Biochemist: The target is an HTH cro/C1-type domain-containing protein, possibly just one domain of it, and the binder is a 94-residue minibinder.

Target: MDFDLGARLRALRLRHGLSQRELAKRAGVTNGTISMIEQNRTSPAVGSLKKVLDGFPIALSDFFASDFSSHQKIFFSKDELTELSEGKISYRQIGRDLTGKALQMLHEVYAPGADTGRSMLSHQGEEAGVVVKGKLEVTVGADRKVLSSGDAYYFESQRPHRFRCIGDEDAVIVSACTPPSF

Starting binder: SRRERELRRFVEILSEVLKDFGLSPEEIREIVRAVEEYFRRYEEAVKEGRVRRVSPRFLFRKLARFALDLIARNFEEMDVEELAELYEAIRRRQ

The two are predicted to dock like this:
Amino acid sequence: MDFDLGARLRALRLRHGLSQRELAKRAGVTNGTISMIEQNRTSPAVGSLKKVLDGFPIALSDFFASDFSSHQKIFFSKDELTELSEGKISYRQIGRDLTGKALQMLHEVYAPGADTGRSMLSHQGEEAGVVVKGKLEVTVGADRKVLSSGDAYYFESQRPHRFRCIGDEDAVIVSACTPPSF
Amino acid sequence: SRRERELRRFVEILSEVLKDFGLSPEEIREIVRAVEEYFRRYEEAVKEGRVRRVSPRFLFRKLARFALDLIARNFEEMDVEELAELYEAIRRRQ
């Protein structure tokens, strides 16, 4: 997998609706600098690239790791979901890299005995989920309920929360959160 | 523990790659120390419920991204293509 600096910078710039001149102005570099990088005519030092990227709300690692190509993958087979965990809870994410995305969707499987734990979860954002199969005990603050197929939850993620599989079959959930929480 | 073994494996890979790219032993030690501190903070966040524990594969990715940002911050004169190759070398050894 080859890294194409010029194409990657152009894609990022166009995604933000910027001309080369506008990016140069925002980044405090010359227009010629942006043009040369995008044409792959120069391989800048890291400090120069950082200066250019300071015009965008991303870390440098995001620039290298993210796929900014014009082709946006829309459809994912079951084998293309990204497993984020191991053990009794499986979290399969839609997409390999959610950098800069607002939405994270997960296919979650809680095996019997699965429990997110007594140290309750608390983080920024909002989340919701629908139980597809099985039974999931959802605790949010002082509120607790066992949800079954078709039932759903919705809450602000800063509230302490805990999920636990009930019974002796898997609990399967489709969930979403914003921003991505992993 | 298993998590300590996962960190040690990542650190070994990182050190080998950094050595191949010509960093000095002292530079490598400083980067490794920062990665180890990042890992400790991650473990504390998991214990406190602020993040969920991820698989070893995904943890490797988190550590690699942190290391890349750290290297970029400390070696601004490095060629971007060289940094990209360094990152890819780390990822390949996953």
């Amino acid at each position: 997998m080859d890294f194409d600096l010029g194409a990657r910078l152009r894609a990022l710039r166009l995604r933000h609706g910027l001309s080369q001149r506008e990016l140069a102005k925002r980044a405090g570099v010359t227009n010629g600098t942006i043009s040369m990088i995008e044409q792959n005519r120069t391989s800048p030092a890291v400090g120069s690239l950082k200066k250019v990227l300071d015009g965008f709300p991303i870390a440098l690692s995001d620039f290298f790791a993210s796929d900014f190509s014009s082709h946006q993958k829309i459809f994912f087979s079951k084998d293309e979901l990204t497993e984020l965990s191991e053990g009794k809870i499986s979290y399969r994410q839609i997409g390999r890299d959610l950098t800069g995305k607002a939405l994270q969707m997960l296919h979650e499987v809680y095996a019997p005995g699965a429990d997110t734990g007594r140290s309750m979860l608390s983080h920024q954002g909002e989340e919701a989920g629908v139980v597809v199969k099985g039974k999931l005990e959802v605790t949010v603050g002082a509120d607790r309920k066992v949800l079954s197929s078709g039932d759903a939850y919705y809450f602000e993620s800063q509230r302490p929360h805990r999920f636990r599989c009930i019974g002796d079959e898997d609990a399967v959930i489709v969930s979403a959160c914003t921003p991505p929480s992993f | 523990s298993r998590r300590e073994r996962e960190l040690r494996r990542f650190v070994e890979i990182l050190s080998e790659v950094l050595k191949d790219f010509g960093l000095s032993p002292e530079e490598i030690r400083e980067i490794v120390r920062a990665v180890e501190e990042y890992f400790r903070r991650y473990e504390e966040a998991v214990k406190e419920g602020r993040v969920r524990r991820v698989s070893p594969r995904f943890l490797f990715r988190k550590l690699a991204r942190f290391a890349l940002d750290l290297i970029a911050r400390n070696f601004e004169e490095m060629d971007v293509e060289e940094l990209a190759e360094l990152y890819e070398a780390i990822r390949r050894r996953q």

Where is the site?

Structural biologist: It spans a helical patch around target V46 and F64, and loops around target L84 and S122. All structures and binding effects here are computed, not measured.

Biochemist: Each step mutates the binder, starting from the best design so far. Evaluate K to I at position 62, R to W at 73, V to S at 80 and L to W at 83.

Structural biologist: They probably underperform the start by far. In helix 4, V80 packs against target L5, P44, V46, L49 and F64. Serine hydrogen-bonds to the backbone but packs only against P44, while W83 extends to target L60 and S61. Polarity and bulk may suit this hydrophobic patch poorly, though neither is isolated.

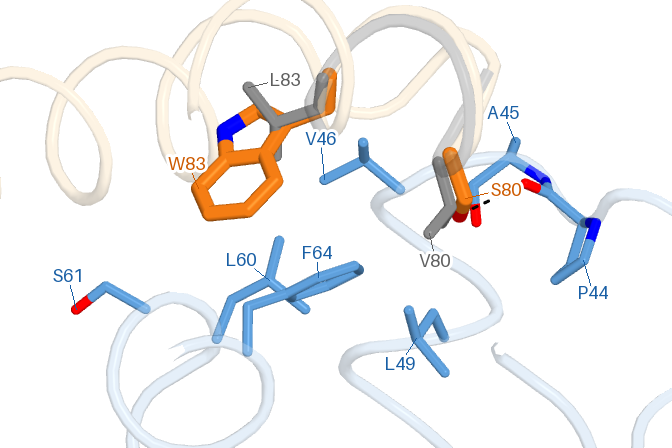
V to S at 80 and L to W at 83 near target P44, V46 and F64, with old side chains gray, new ones orange and target residues blue. In every panel, a dashed line is a polar contact in that particular model; the text follows the consensus of the predictions, so the two can differ.

Biochemist: With D to P at position 79, would the complex be more or less stable?

Structural biologist: More stable, by prediction, so this becomes the best design so far. The loop residue gives up a hydrogen bond to target S43 and only grazes P44, A45 and V46. Contacts don't explain the gain; proline may stiffen the loop leading into helix 4.

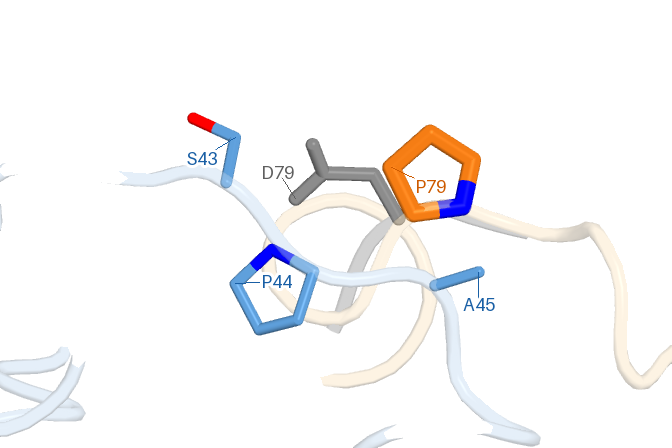
D to P at 79 beside target S43, P44 and A45.

Biochemist: Do V to M at position 54, S to Y at 55, R to D at 73 and P to Q at 79 impair binding?

Structural biologist: Yes, predicted binding suffers. M54 still touches target F182, Y55 adds packing against target E86 as binder P56 loses it, and D73 forms a salt bridge with target K50. Losing the proline may outweigh those additions, but the cause is unresolved.

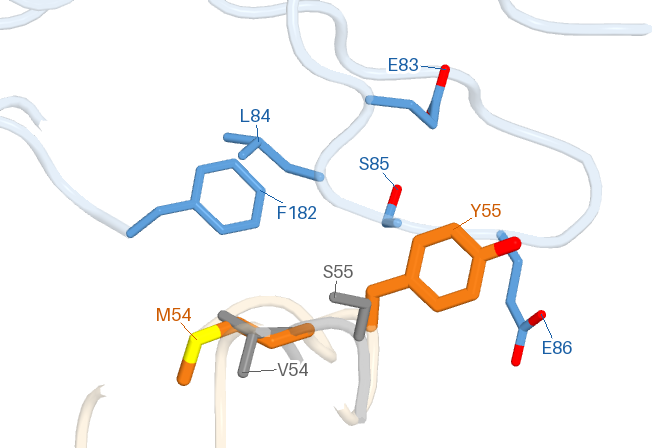
S to Y at 55 and V to M at 54 with target L84, S85, E86 and F182.

Biochemist: Is R to K at position 65 a help, a hindrance or neither?

Structural biologist: Neither, the predictions say, so it isn't kept. This helix 3 residue retains its salt bridge to target D62 but loses its links to D97 and T99, which appear dispensable.

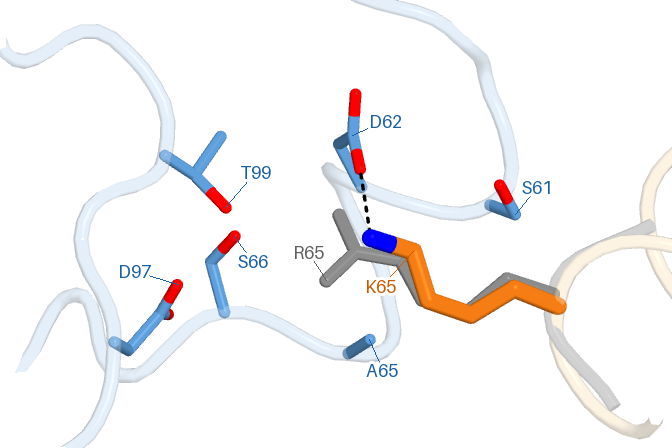
R to K at 65 near target D62, D97 and T99.

Biochemist: How does V to A at position 80 compare?

Structural biologist: It probably matches the best design so far, so valine stays. Alanine loses target F3, L5, V46 and F64, yet keeps P44, L49 and the backbone hydrogen bond to P44. A small nonpolar side chain seems sufficient.

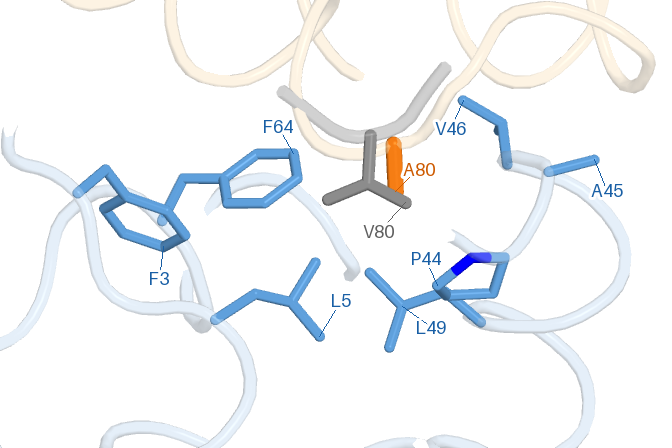
V to A at 80 among target F3, L5, P44, V46, L49 and F64.

Biochemist: What happens to stability with R to K at position 2, V to I at 54, M to I at 78 and E to M at 88?

Structural biologist: The complex is modelled as about equally stable, and none is retained. K2 preserves the salt bridge to target E86, I54 still meets F182, and M88 hardly reaches M1. I78 adds packing against target V46, with no evident net benefit.

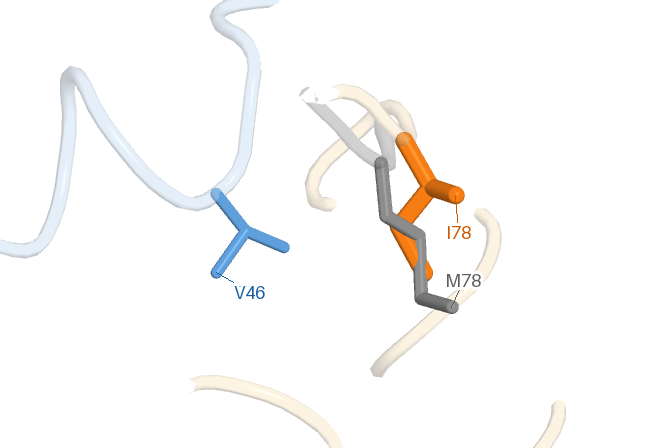
M to I at 78 beside target V46.

Biochemist: Is binding impaired by K to R at position 47, K to S at 62, R to T at 65 and L to V at 68?

Structural biologist: Yes, it is predicted to weaken. R47 and V68 keep their target partners, and position 62 had little contact to lose. Threonine at 65, unlike lysine, forfeits the salt bridge to target D62, a plausible but unproven cause.

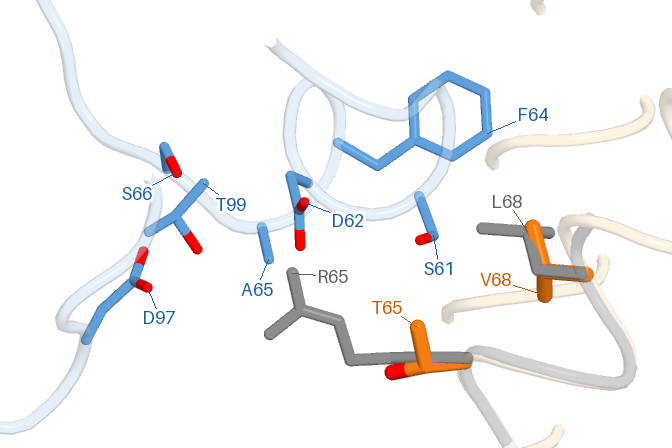
R to T at 65 and L to V at 68 near target S61, D62 and F64.

Biochemist: What's your verdict on V to T at position 54, L to I at 68, E to R at 76 and V to L at 80?

Structural biologist: A predicted hindrance. In the loop before helix 4, R76 keeps its backbone bonds to target V46 and G47, but loses the salt bridge and brings positive charge toward target K50. L80 loses target F3, while T54 and I68 keep their partners. The charge reversal is a suspect, though not isolated.

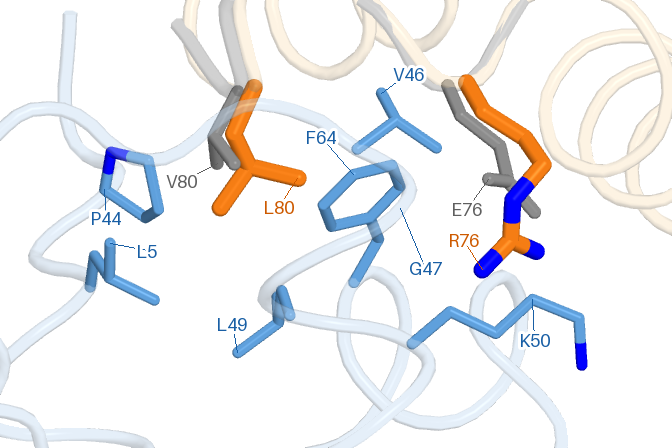
V to L at 80 and E to R at 76 with target P44, V46, G47 and K50.

Biochemist: Evaluate E to D at position 77.

Structural biologist: It probably performs on a par, and is left out. Either acid merely brushes target A45, so length seems unimportant.

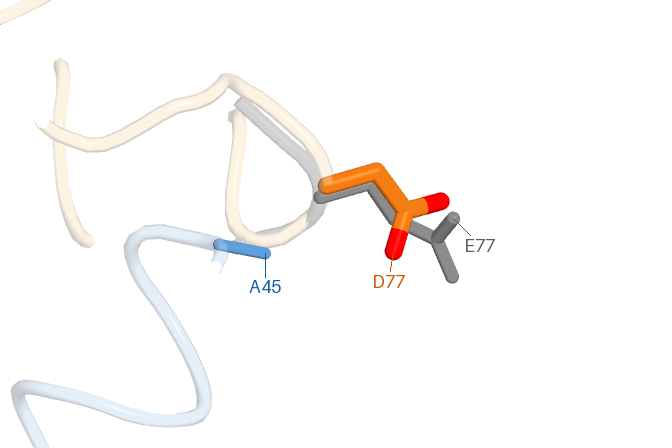
E to D at 77 beside target A45.

Biochemist: Would G to Q at position 49, A to E at 72, L to P at 83 and Y to R at 87 make the complex more or less stable?

Structural biologist: Far less stable in the prediction, and the binder shifts. L83 and Y87 lay against target F64 and its neighbours; their replacements make no lasting contact, and proline may distort helix 4. Q49 gains packing against target S119 and M120. E72 pairs with target K50 but also approaches negatively charged D54. The lost hydrophobic packing may matter most.

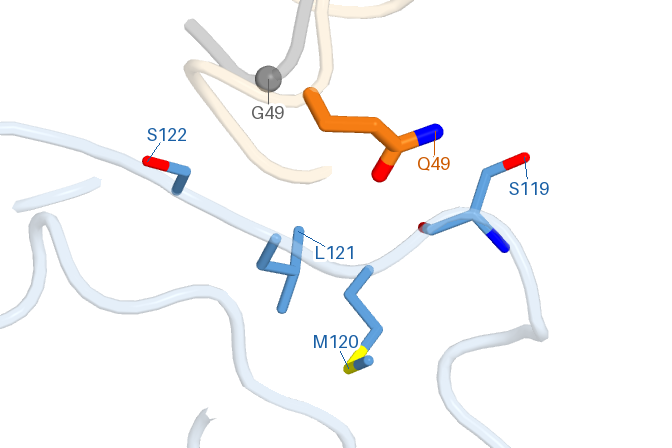
G to Q at 49 beside target S119, M120, L121 and S122.

Biochemist: Does R to E at position 8 impair binding?

Structural biologist: No, predicted binding is left intact, though the mutation isn't adopted. Neither side chain engages the target from this spot in helix 1.

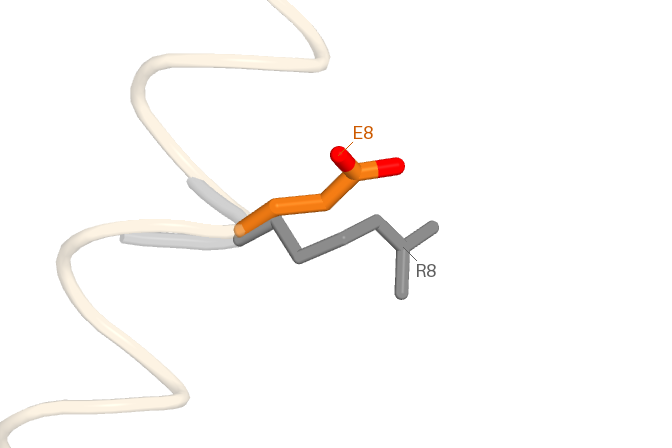
R to E at 8, with no target residue close enough to draw.

Biochemist: Does E to A at position 85 help or hinder?

Structural biologist: Neither, by prediction, so glutamate stays. Although in helix 4, this position has no persistent target contact before or after.

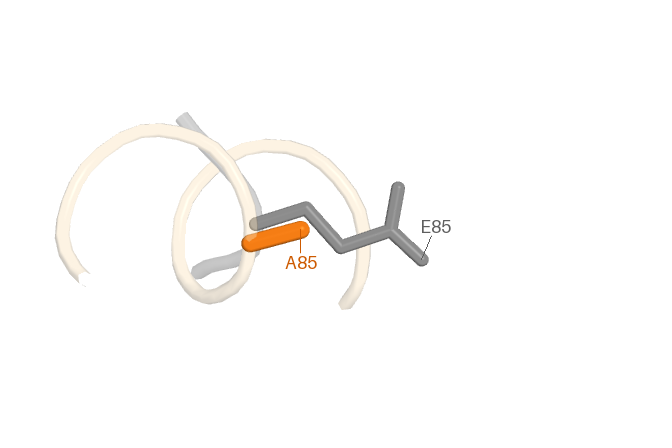
E to A at 85, with no target residue near enough to show.

Biochemist: How does R to L at position 50 fare?

Structural biologist: It probably ties with the best design so far, which stands. Both side chains only skim target S122 and H123, so the charge seems to contribute little.

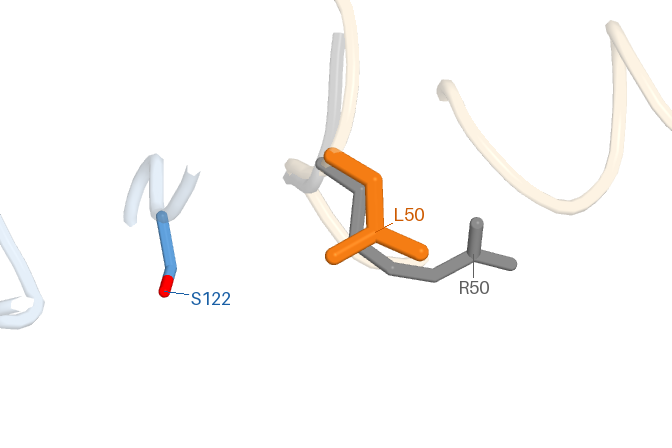
R to L at 50 near target S122.

Biochemist: How stable is the complex with K to N at position 47, G to M at 49, L to E at 68 and A to R at 72?

Structural biologist: It is computed to be far less stable, with no reliable placement from which to read new contacts. Originally, positions 47 and 49 hydrogen-bond to target S119 and S122, while L68 and A72 rest against target F64 and L60. Putting charges against those hydrophobic residues could be costly.

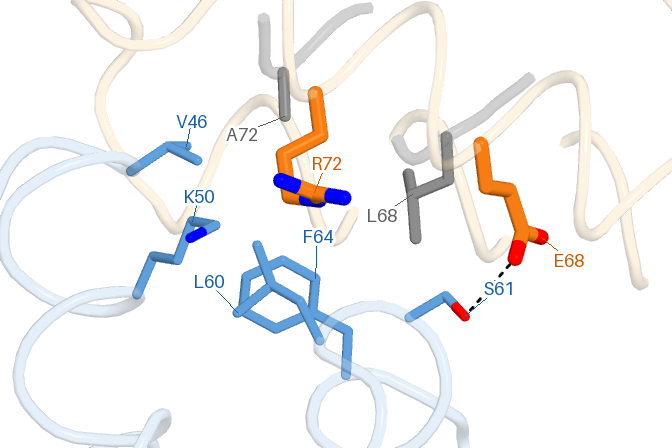
A to R at 72 and L to E at 68 with target K50, L60, S61 and F64.

Biochemist: Do R to L at position 50, R to K at 65, V to A at 80 and E to L at 81 impair binding?

Structural biologist: No, they improve predicted binding, giving a new best design so far. E81 scarcely reached target S43, whereas leucine packs against target F3 and L5, which A80 no longer covers. The other mutations were each neutral alone, which points to L81, though it may depend on them, perhaps on room left by alanine.

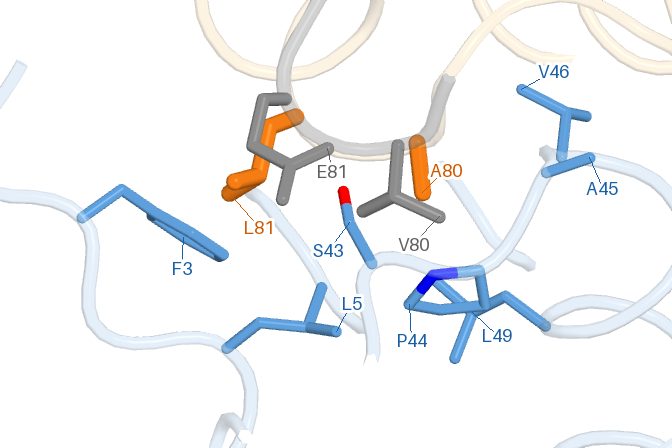
V to A at 80 and E to L at 81 near target F3, L5 and P44.

Biochemist: And your verdict on P to Q at position 56, R to I at 73, M to I at 78 and A to L at 80?

Structural biologist: A large predicted hindrance. Q56 loses proline's packing against target E86, I78 no longer packs against V46, and position 73 stays marginal. L80 reaches target L5 and F64 but loses P44, backbone bond included. It may crowd binder L81, though the blame can't be assigned.

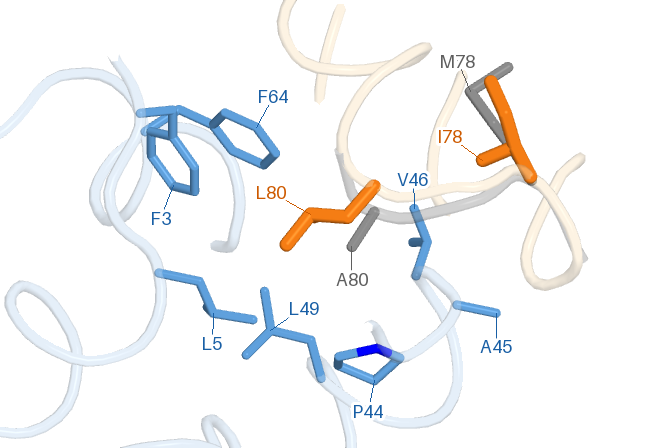
A to L at 80 and M to I at 78 among target L5, P44, V46 and F64.

Biochemist: Which design is best overall?

Structural biologist: The one with L50, K65, P79, A80 and L81. It is predicted to bind far better than the start, with a confidently modelled interface.

Final binder: SRRERELRRFVEILSEVLKDFGLSPEEIREIVRAVEEYFRRYEEAVKEGLVRRVSPRFLFRKLAKFALDLIARNFEEMPALELAELYEAIRRRQ

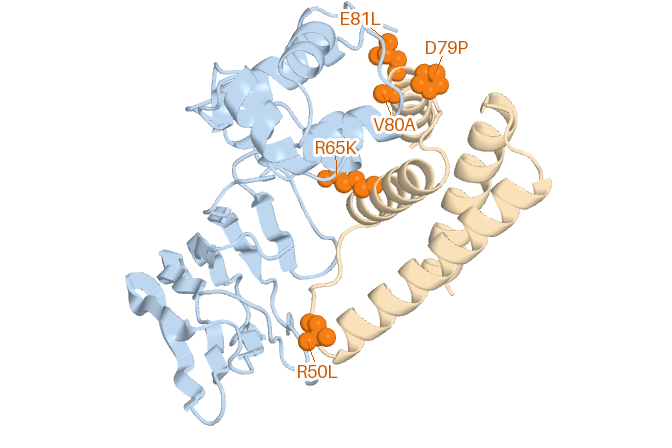
The final complex, with the target pale blue, the binder pale orange and side chains differing from the start as orange spheres.

Biochemist: So what does this target want?

Structural biologist: The predictions favor a hydrophobic binder face: L68, L83 and Y87 against target F64, leucine at 81 against target F3 and L5, and alanine or valine at 80, preceded by proline. Around it, they favor a positive residue at 65 for target D62, glutamate at 76 for target K50, and backbone hydrogen bonds from positions 49, 55, 76, 78 and 80.

The warnings come from combined mutations, so they are less certain: avoid charges at 68 and 72, serine or leucine at 80, proline or tryptophan at 83, and arginine at 76 or 87.